Biochemist: How does a small protein grip an exposed helical patch, where greasy side chains sit beside charged ones and polar groups are already comfortable in water? That is the problem posed by this target, a bacterial HD/PDEase domain-containing protein, and an 82-residue minibinder.

The target sequence is: MNIQDKAQQFAISKHGNQKYGVHPYSYHLNYVVNILTEYGYGEDGAIISAGWLHDTIEDTNTTHAMLVLEFNKEIADIVWAVSSEPGENRQAKFRNTSPKIISNKKALIVKLADRIANTEASLENNPKLYQMYVKEFTLFHELLYQDNLQKWERLIKLGQG

The starting binder is: MDEDLIGKFILAFEIDGEIYEVEFDDLFSASDGLKKVKEKLDFKLVYVEKDGETVFKYDNDKKEKEVKDNPDYKELLGEVFQ

Predicted starting complex, target first:
């Protein structure tokens, strides 16, 4: 079993009965992985594994050390970097998290795919949540914008409402 | 219920100067984790704690093993490194 198949199985097990709207949480994870593949990262085992695992630290009892043990440090560091830091509100949490993301190029790639996935799903299914992502776009761009214009083009279109 | 088999176990391992800790609820799971450290990781030091007490330690640089005098710890932790 390759490392990304192991990551998929691990993430599904850890998220258990967690839902993403009316879907199992694996719906969201698969959406993120499909975006990563669409942008050419399908053969990067660390990026694809982190796509499956990206919410395990944030949403489950999974820790960075557990991911080092089960996978490796590279994968664990990507997942840790995209995991929300504490803060008083969403903006504070994001400001506290963004330094980790920009310090890890693969983490930035995963985070961009995740934001695209969440924004597109919310456009379809949750107008209030969609408007939140639109309002957040300026800060998201300010804190995370670097060199990858292809990823930003799809997200920029989503942010324009 | 056997107090040596069930409870809070911390598996700790050092890689490249950093210490990682994983918590388990029983000795069998901690043993499985220890096997993963041995088989998969380039560690310098690994140890297992039960309730804050070190019950197993292995120094990979010196190839030195320490196991608390307990049949279960010897079997499930000590036997991992022969």
């Amino acid at each position: 079993m390759n490392i990304q198949d192991k990551a998929q199985q691990f993430a599904i097990s850890k998220h258990g009965n967690q839902k993403y709207g009316v879907h199992p949480y694996s719906y969201h994870l698969n959406y993120v992985v499909n975006i990563l593949t669409e942008y050419g990262y399908g053969e990067d085992g660390a990026i694809i594994s982190a796509g499956w695992l990206h919410d395990t630290i944030e949403d489950t009892n999974t820790t960075h050390a557990m991911l080092v043990l089960e996978f490796n440090k590279e994968i664990a560091d990507i997942v840790w970097a995209v995991s929300s830091e504490p803060g008083e509100n969403r903006q504070a949490k994001f400001r506290n998290t963004s330094p980790k993301i920009i310090s890890n190029k693969k983490a930035l790639i995963v985070k961009l795919a995740d934001r695209i996935a969440n924004t597109e799903a919310s456009l379809e299914n949750n107008p209030k949540l969609y408007q939140m992502y639109v309002k957040e776009f300026t800060l998201f761009h300010e804190l995370l914008y670097q060199d990858n214009l292809q990823k930003w083009e799809r997200l920029i279109k989503l942010g324009q409402g | 219920m056997d107090e040596d088999l069930i409870g809070k176990f911390i598996l700790a391992f050092e890689i490249d100067g950093e210490i990682y800790e994983v918590e388990f609820d029983d000795l069998f799971s901690a043993s499985d984790g220890l096997k993963k450290v041995k088989e998969k990781l380039d560690f310098k030091l690994v140890y297992v704690e039960k309730d804050g007490e070190t019950v197993f330690k292995y120094d990979n640089d010196k190839k030195e093993k320490e196991v608390k005098d307990n049949p279960d710890y010897k079997e499930l932790l000590g036997e991992v490194f022969q």

Structural biologist: The structures and binding changes all come from computation, and none is measured. Initially, the binder's strands bring Phe13, Tyr20 and Val22 against the target's His64, Ala65, Met66, Val68 and Leu69. Binder Lys36 pairs with target Glu70, while Lys40 and Leu41 reach the site from a loop. Each round mutates the reference, meaning the best design so far, and is compared with it.

Biochemist: Give me a call on I15Y, Y20W and G33M together: keep, cut, or indifferent?

Structural biologist: Cut; predicted binding worsens greatly, and the binder finds no reliable placement. Tyr20 on the second strand had covered target His64, Ala65 and Val68, while Ile15 and Gly33 only grazed the site. All three grow, so crowding is plausible, but none can be singled out.

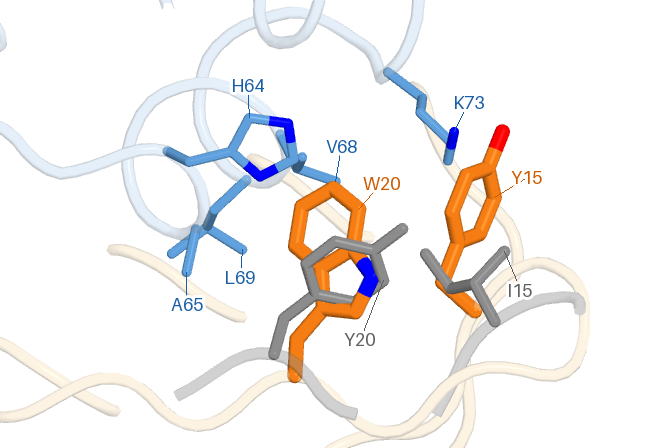
Y20W and I15Y are laid onto the earlier pose near target His64, Ala65, Val68 and Leu69, with old side chains gray, new ones orange and target residues blue. In every panel, a dashed line is a polar contact in that particular model; the discussion ignores those that don't recur across predictions.

Biochemist: Evaluate the effect of L41M on affinity.

Structural biologist: Predicted affinity increases, making this the reference. The loop methionine rests against target Leu69 as leucine did, and binder Val22 now reaches Leu69 too. A more flexible side chain may let its neighbors settle closer.

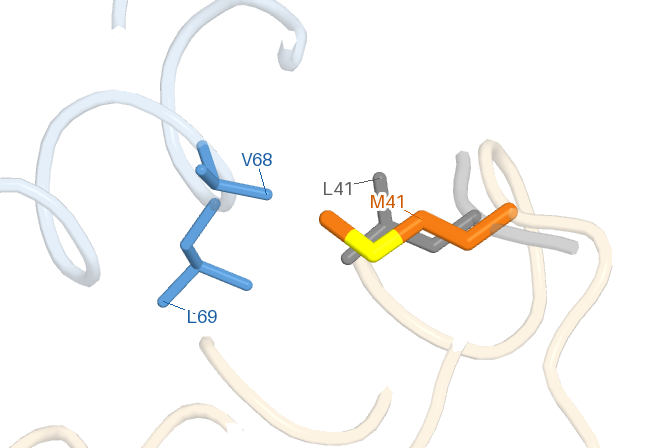
L41M is shown with target Val68 and Leu69.

Biochemist: Does D72Y weaken or strengthen binding?

Structural biologist: It strengthens predicted binding and joins L41M in the reference. Neither aspartate nor tyrosine at this position in the binder's second helix touches the target consistently, so the contacts don't explain the gain.

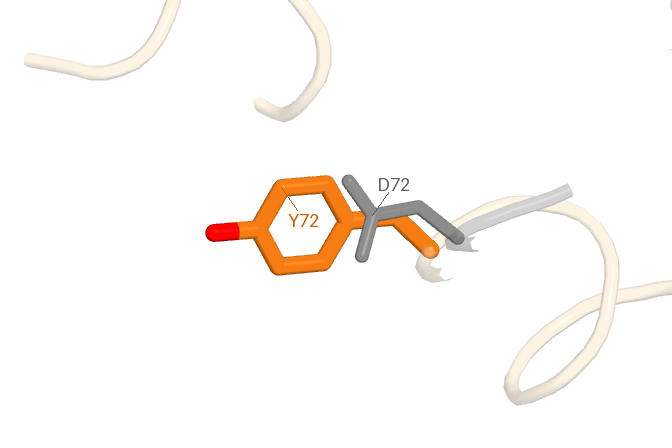
D72Y is shown with no target residue close enough to draw.

Biochemist: Keep or cut E21G?

Structural biologist: Cut; modelled binding is far worse. Glutamate and glycine both merely brush target Ala65. Glycine favors strands poorly, so it may loosen the one carrying binder Tyr20 and Val22.

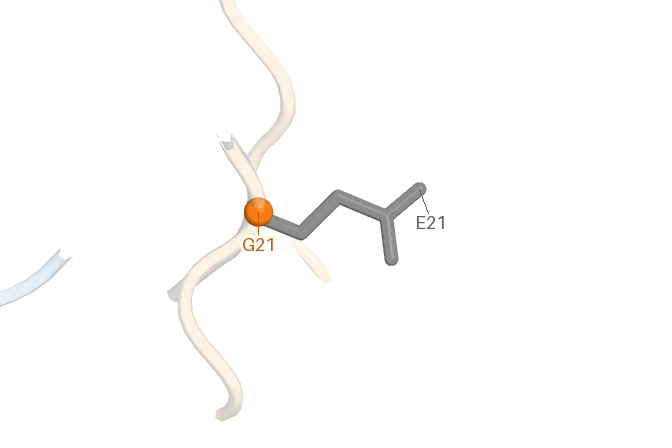
E21G is shown with no target residue within drawing range.

Biochemist: How do F13L, G33D and K40P together affect affinity?

Structural biologist: Predicted affinity falls steeply, and the binding orientation becomes uncertain. In the reference, Phe13 on the first strand covers target Val68 and Leu69, and Lys40 hydrogen bonds to the backbone of Leu69 and Glu70. Proline cannot donate such bonds, leucine offers less surface, and aspartate puts charge near Leu69. Any could contribute.

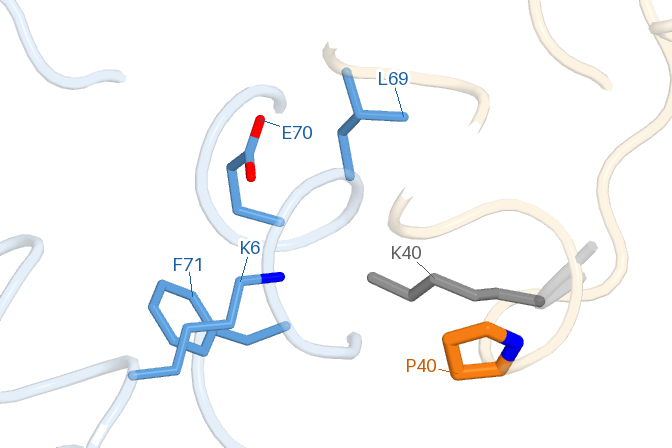
K40P is laid onto the earlier pose beside target Lys6, Leu69, Glu70 and Phe71.

Biochemist: Do Y20R, F24L and G33A weaken or strengthen binding?

Structural biologist: They weaken it greatly in the prediction, leaving no trustworthy complex. Tyr20 had lain against target Ala65 and Val68, while Phe24 and Gly33 skirted Leu69. Losing aromatic surface may matter, but the effects are entangled.

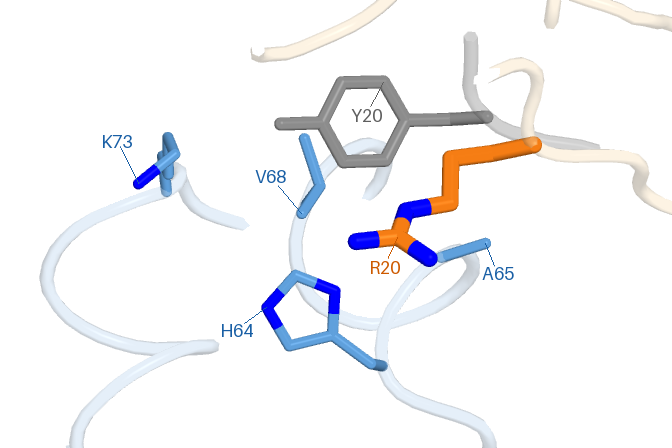
Y20R is shown near target His64, Ala65, Val68 and Lys73.

Biochemist: What is your call on L11T, F13L and F24L?

Structural biologist: Cut; computed binding is much worse, with no dependable docking. Binder Leu11 and Phe13 both pressed against target Leu69, with Phe24 at the margin. Shrinking all three probably strips away that leucine's nonpolar surroundings.

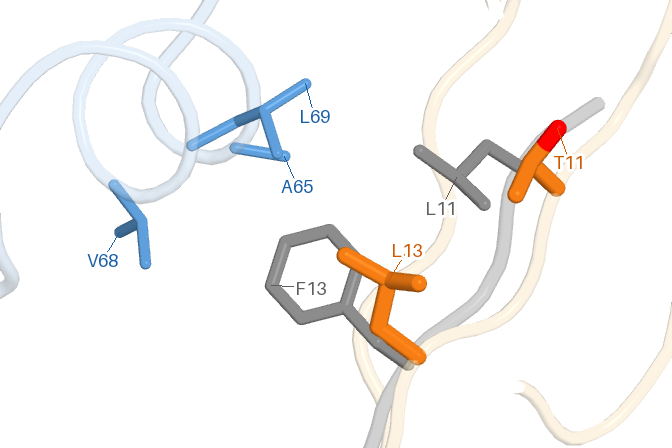
F13L and L11T are laid onto the earlier pose near target Ala65, Val68 and Leu69.

Biochemist: Evaluate F13I on its own.

Structural biologist: Expected affinity decreases sharply. Phenylalanine spanned target Val68 and Leu69, whereas isoleucine scarcely reaches Leu69. Both are hydrophobic, so the ring's reach and breadth seem to count, consistent with the poor showing of the combinations containing F13L.

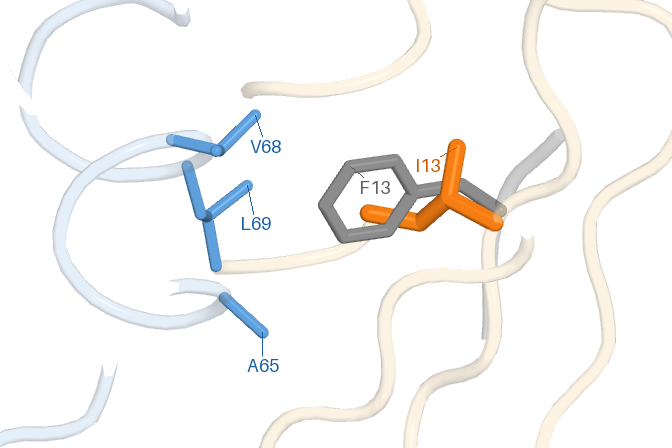
F13I is shown beside target Ala65, Val68 and Leu69.

Biochemist: Does V48I weaken or strengthen binding?

Structural biologist: Neither; predicted binding is about steady, and the reference retains valine. This conservative swap lies on the third strand, where neither residue has a lasting target contact.

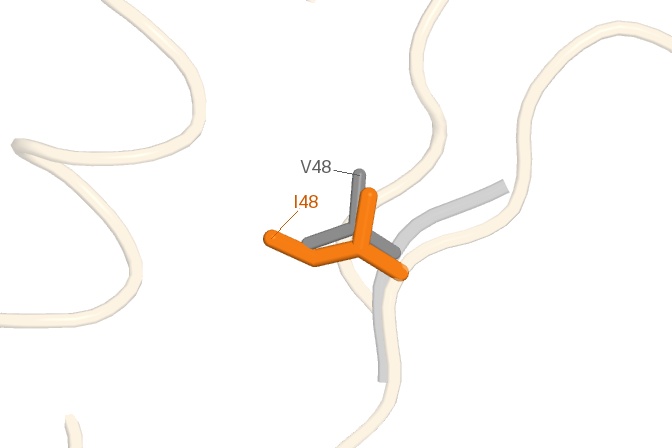
V48I is shown with no target residue near enough to appear.

Biochemist: Keep or cut Y20E, E21F and G33L as a set?

Structural biologist: Cut; predicted binding deteriorates badly, and the pose is unresolved. Glutamate replaces the ring that covered target Ala65 and Val68, a poor chemical match for either. The marginal positions 21 and 33 also gain bulk, so the cause remains open.

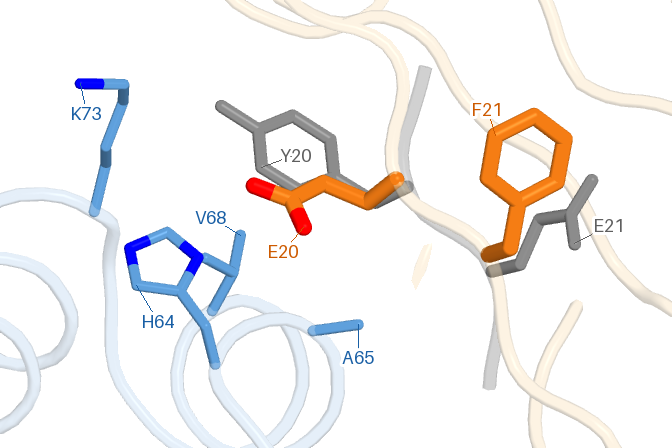
Y20E and E21F are shown near target His64, Ala65, Val68 and Lys73.

Biochemist: What do E39D, M41P and D59E do to affinity?

Structural biologist: Modelled affinity increases, and all three enter the reference. Position 39 in the first helix and position 59 in the fourth strand have no persistent target contact before or after. Pro41 gives up methionine's contact with target Leu69. Meanwhile, binder Lys40 trades its hydrogen bond to Glu70's backbone for one to Val68's and leans against Leu69. Proline may shape the loop to present that lysine better, though no variant isolates it.

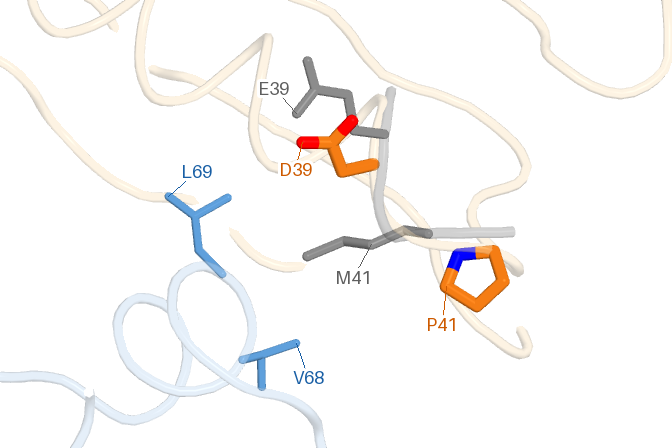
M41P and E39D are shown with target Val68 and Leu69.

Biochemist: Does K40Y weaken or strengthen binding?

Structural biologist: It weakens predicted binding. In the reference, Lys40 hydrogen bonds to the target backbone at Val68, Leu69 and Phe71. Tyrosine keeps the bonds to Val68 and Phe71 but loses that to Leu69, and its packing shifts from Leu69 to Val68. Lysine's flexible chain and ammonium tip probably suit the carbonyls at this helix end better.

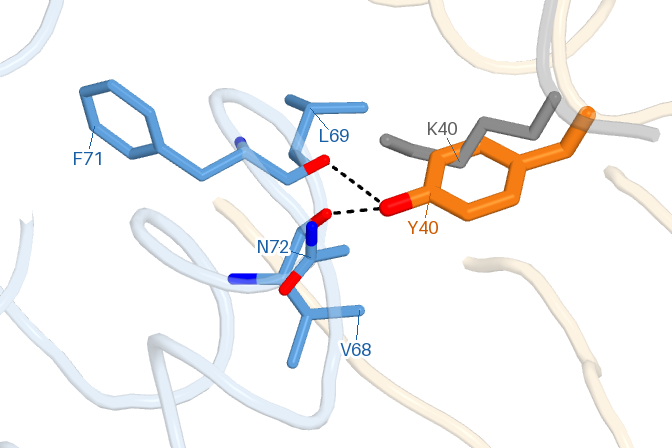
K40Y is shown beside target Val68, Leu69, Phe71 and Asn72.

Biochemist: Give me a call on Y20Q, V22Y and K40F.

Structural biologist: Cut; computed binding is far poorer, with no credible placement. Val22 had nestled among target Ala65, Met66 and Leu69, where tyrosine may be too large. Tyr20's ring and Lys40's ammonium group also disappear, so there are several suspects.

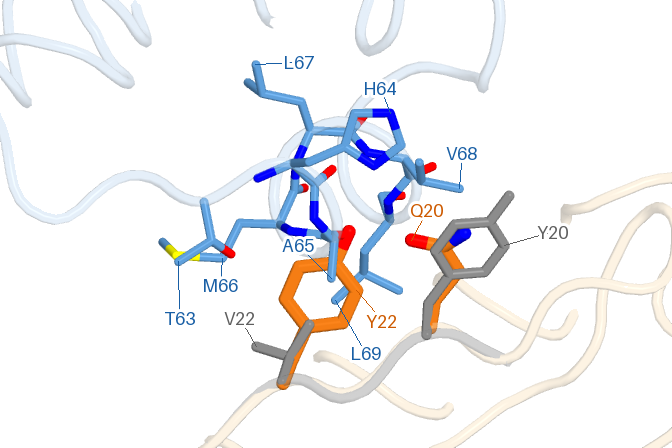
V22Y and Y20Q are laid onto the earlier pose along the target stretch from Thr63 to Leu69.

Biochemist: Evaluate the effect of K40D.

Structural biologist: Predicted affinity drops heavily. Aspartate retains neither lysine's backbone hydrogen bonds nor its contact with target Leu69. A short, negative side chain cannot donate to carbonyl oxygens, which may explain a larger loss than with tyrosine, whose hydroxyl can.

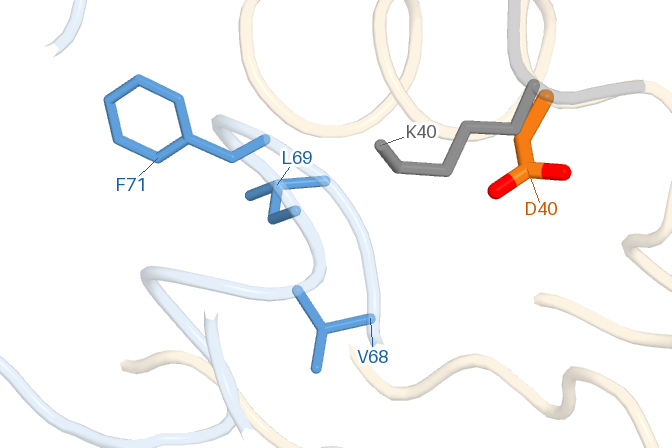
K40D is shown near target Val68, Leu69 and Phe71.

Biochemist: Do Y20M, V22I and K40F weaken or strengthen binding?

Structural biologist: They weaken modelled binding severely. Met20 and Ile22 preserve their predecessors' contacts, and Phe40 still touches target Leu69, but its backbone hydrogen bonds are gone. Binder Leu11 also loses Leu69, and Phe13 loses Val68. A new salt bridge from binder Glu18 to target Lys73 apparently cannot compensate, though the blame can't be assigned to one mutation.

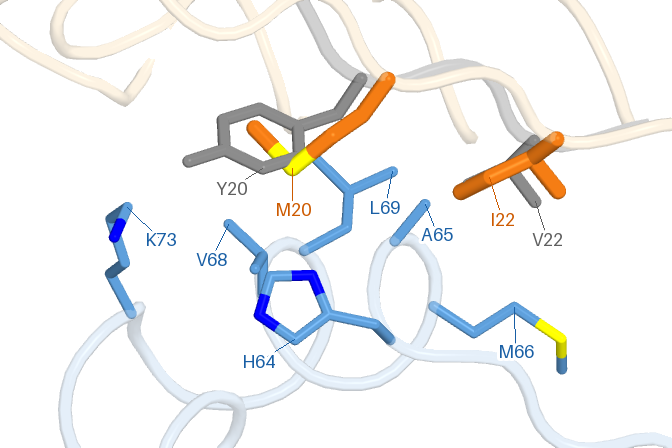
V22I and Y20M are shown with target Ala65, Met66, Val68 and Leu69.

Biochemist: Keep, cut, or indifferent on L11I?

Structural biologist: Cut; expected binding is much worse. Isoleucine loses this first-strand position's contact with target Leu69. Binder Val37 picks up Leu69, but Lys40 loses its bonds to the Val68 and Leu69 backbone. Moving a branch nearer the main chain seems enough to disturb the wider fit.

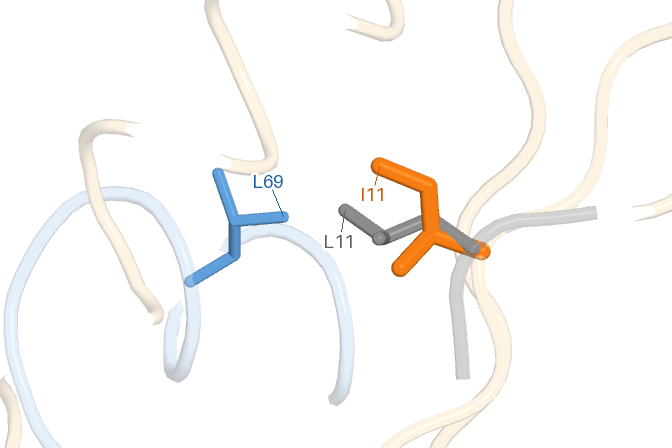
L11I is shown with target Leu69.

Biochemist: And the effect of Y20R alone on affinity?

Structural biologist: Predicted affinity decreases greatly. Arginine still lies against target Ala65 and Val68, so the contacts alone don't explain it. A flat ring may cover that nonpolar patch better than a flexible, charged chain.

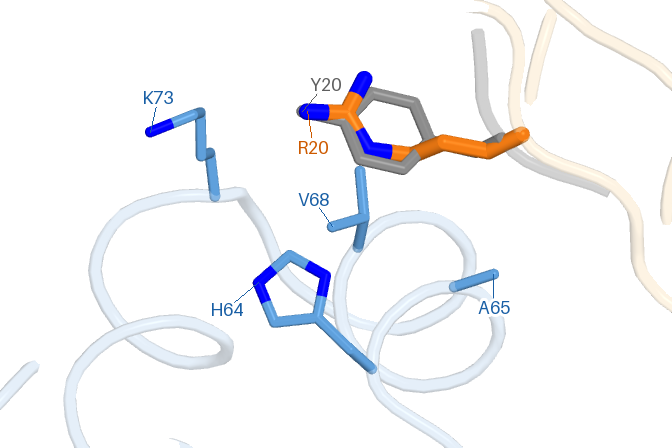
Y20R is shown beside target His64, Ala65, Val68 and Lys73.

Biochemist: Which design comes out best overall?

Structural biologist: The one carrying E39D, L41P, D59E and D72Y, with proline having replaced the interim Met41. It is predicted to bind far better than the start, with a confidently modelled interface, although none of those four residues steadily touches the target.

Its sequence is: MDEDLIGKFILAFEIDGEIYEVEFDDLFSASDGLKKVKDKPDFKLVYVEKDGETVFKYENDKKEKEVKDNPYYKELLGEVFQ

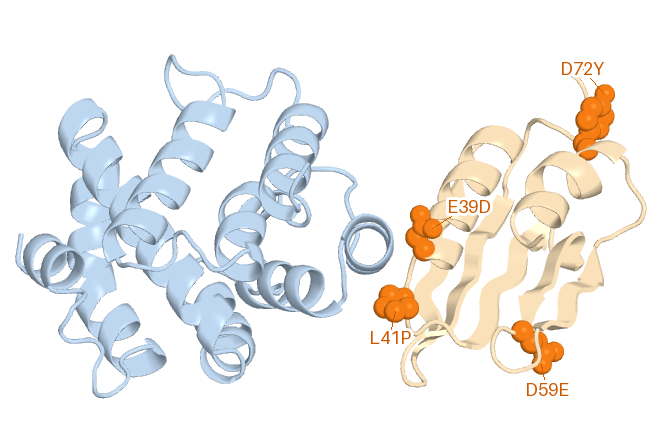
The whole final complex shows the target in pale blue and the binder in pale orange, with E39D, L41P, D59E and D72Y as orange spheres.

Biochemist: So what does this target want from a binder?

Structural biologist: The predictions favor a closely fitted nonpolar surface around target Leu69 and Val68. On the binder, that means leucine at 11, phenylalanine at 13 and tyrosine at 20. Val22 meets target Ala65, Met66 and Leu69, though its replacements appear only in combinations. At the polar edge, the favored design has Lys40 bonding to the target backbone with proline beside it, and Lys36 forming a salt bridge with target Glu70, a pairing no round tests.

The predictions argue against isoleucine at 11 or 13, charge at 20, glycine at 21, and acidic or aromatic replacements for Lys40. The gains come from around those anchoring residues, with the anchors themselves left intact.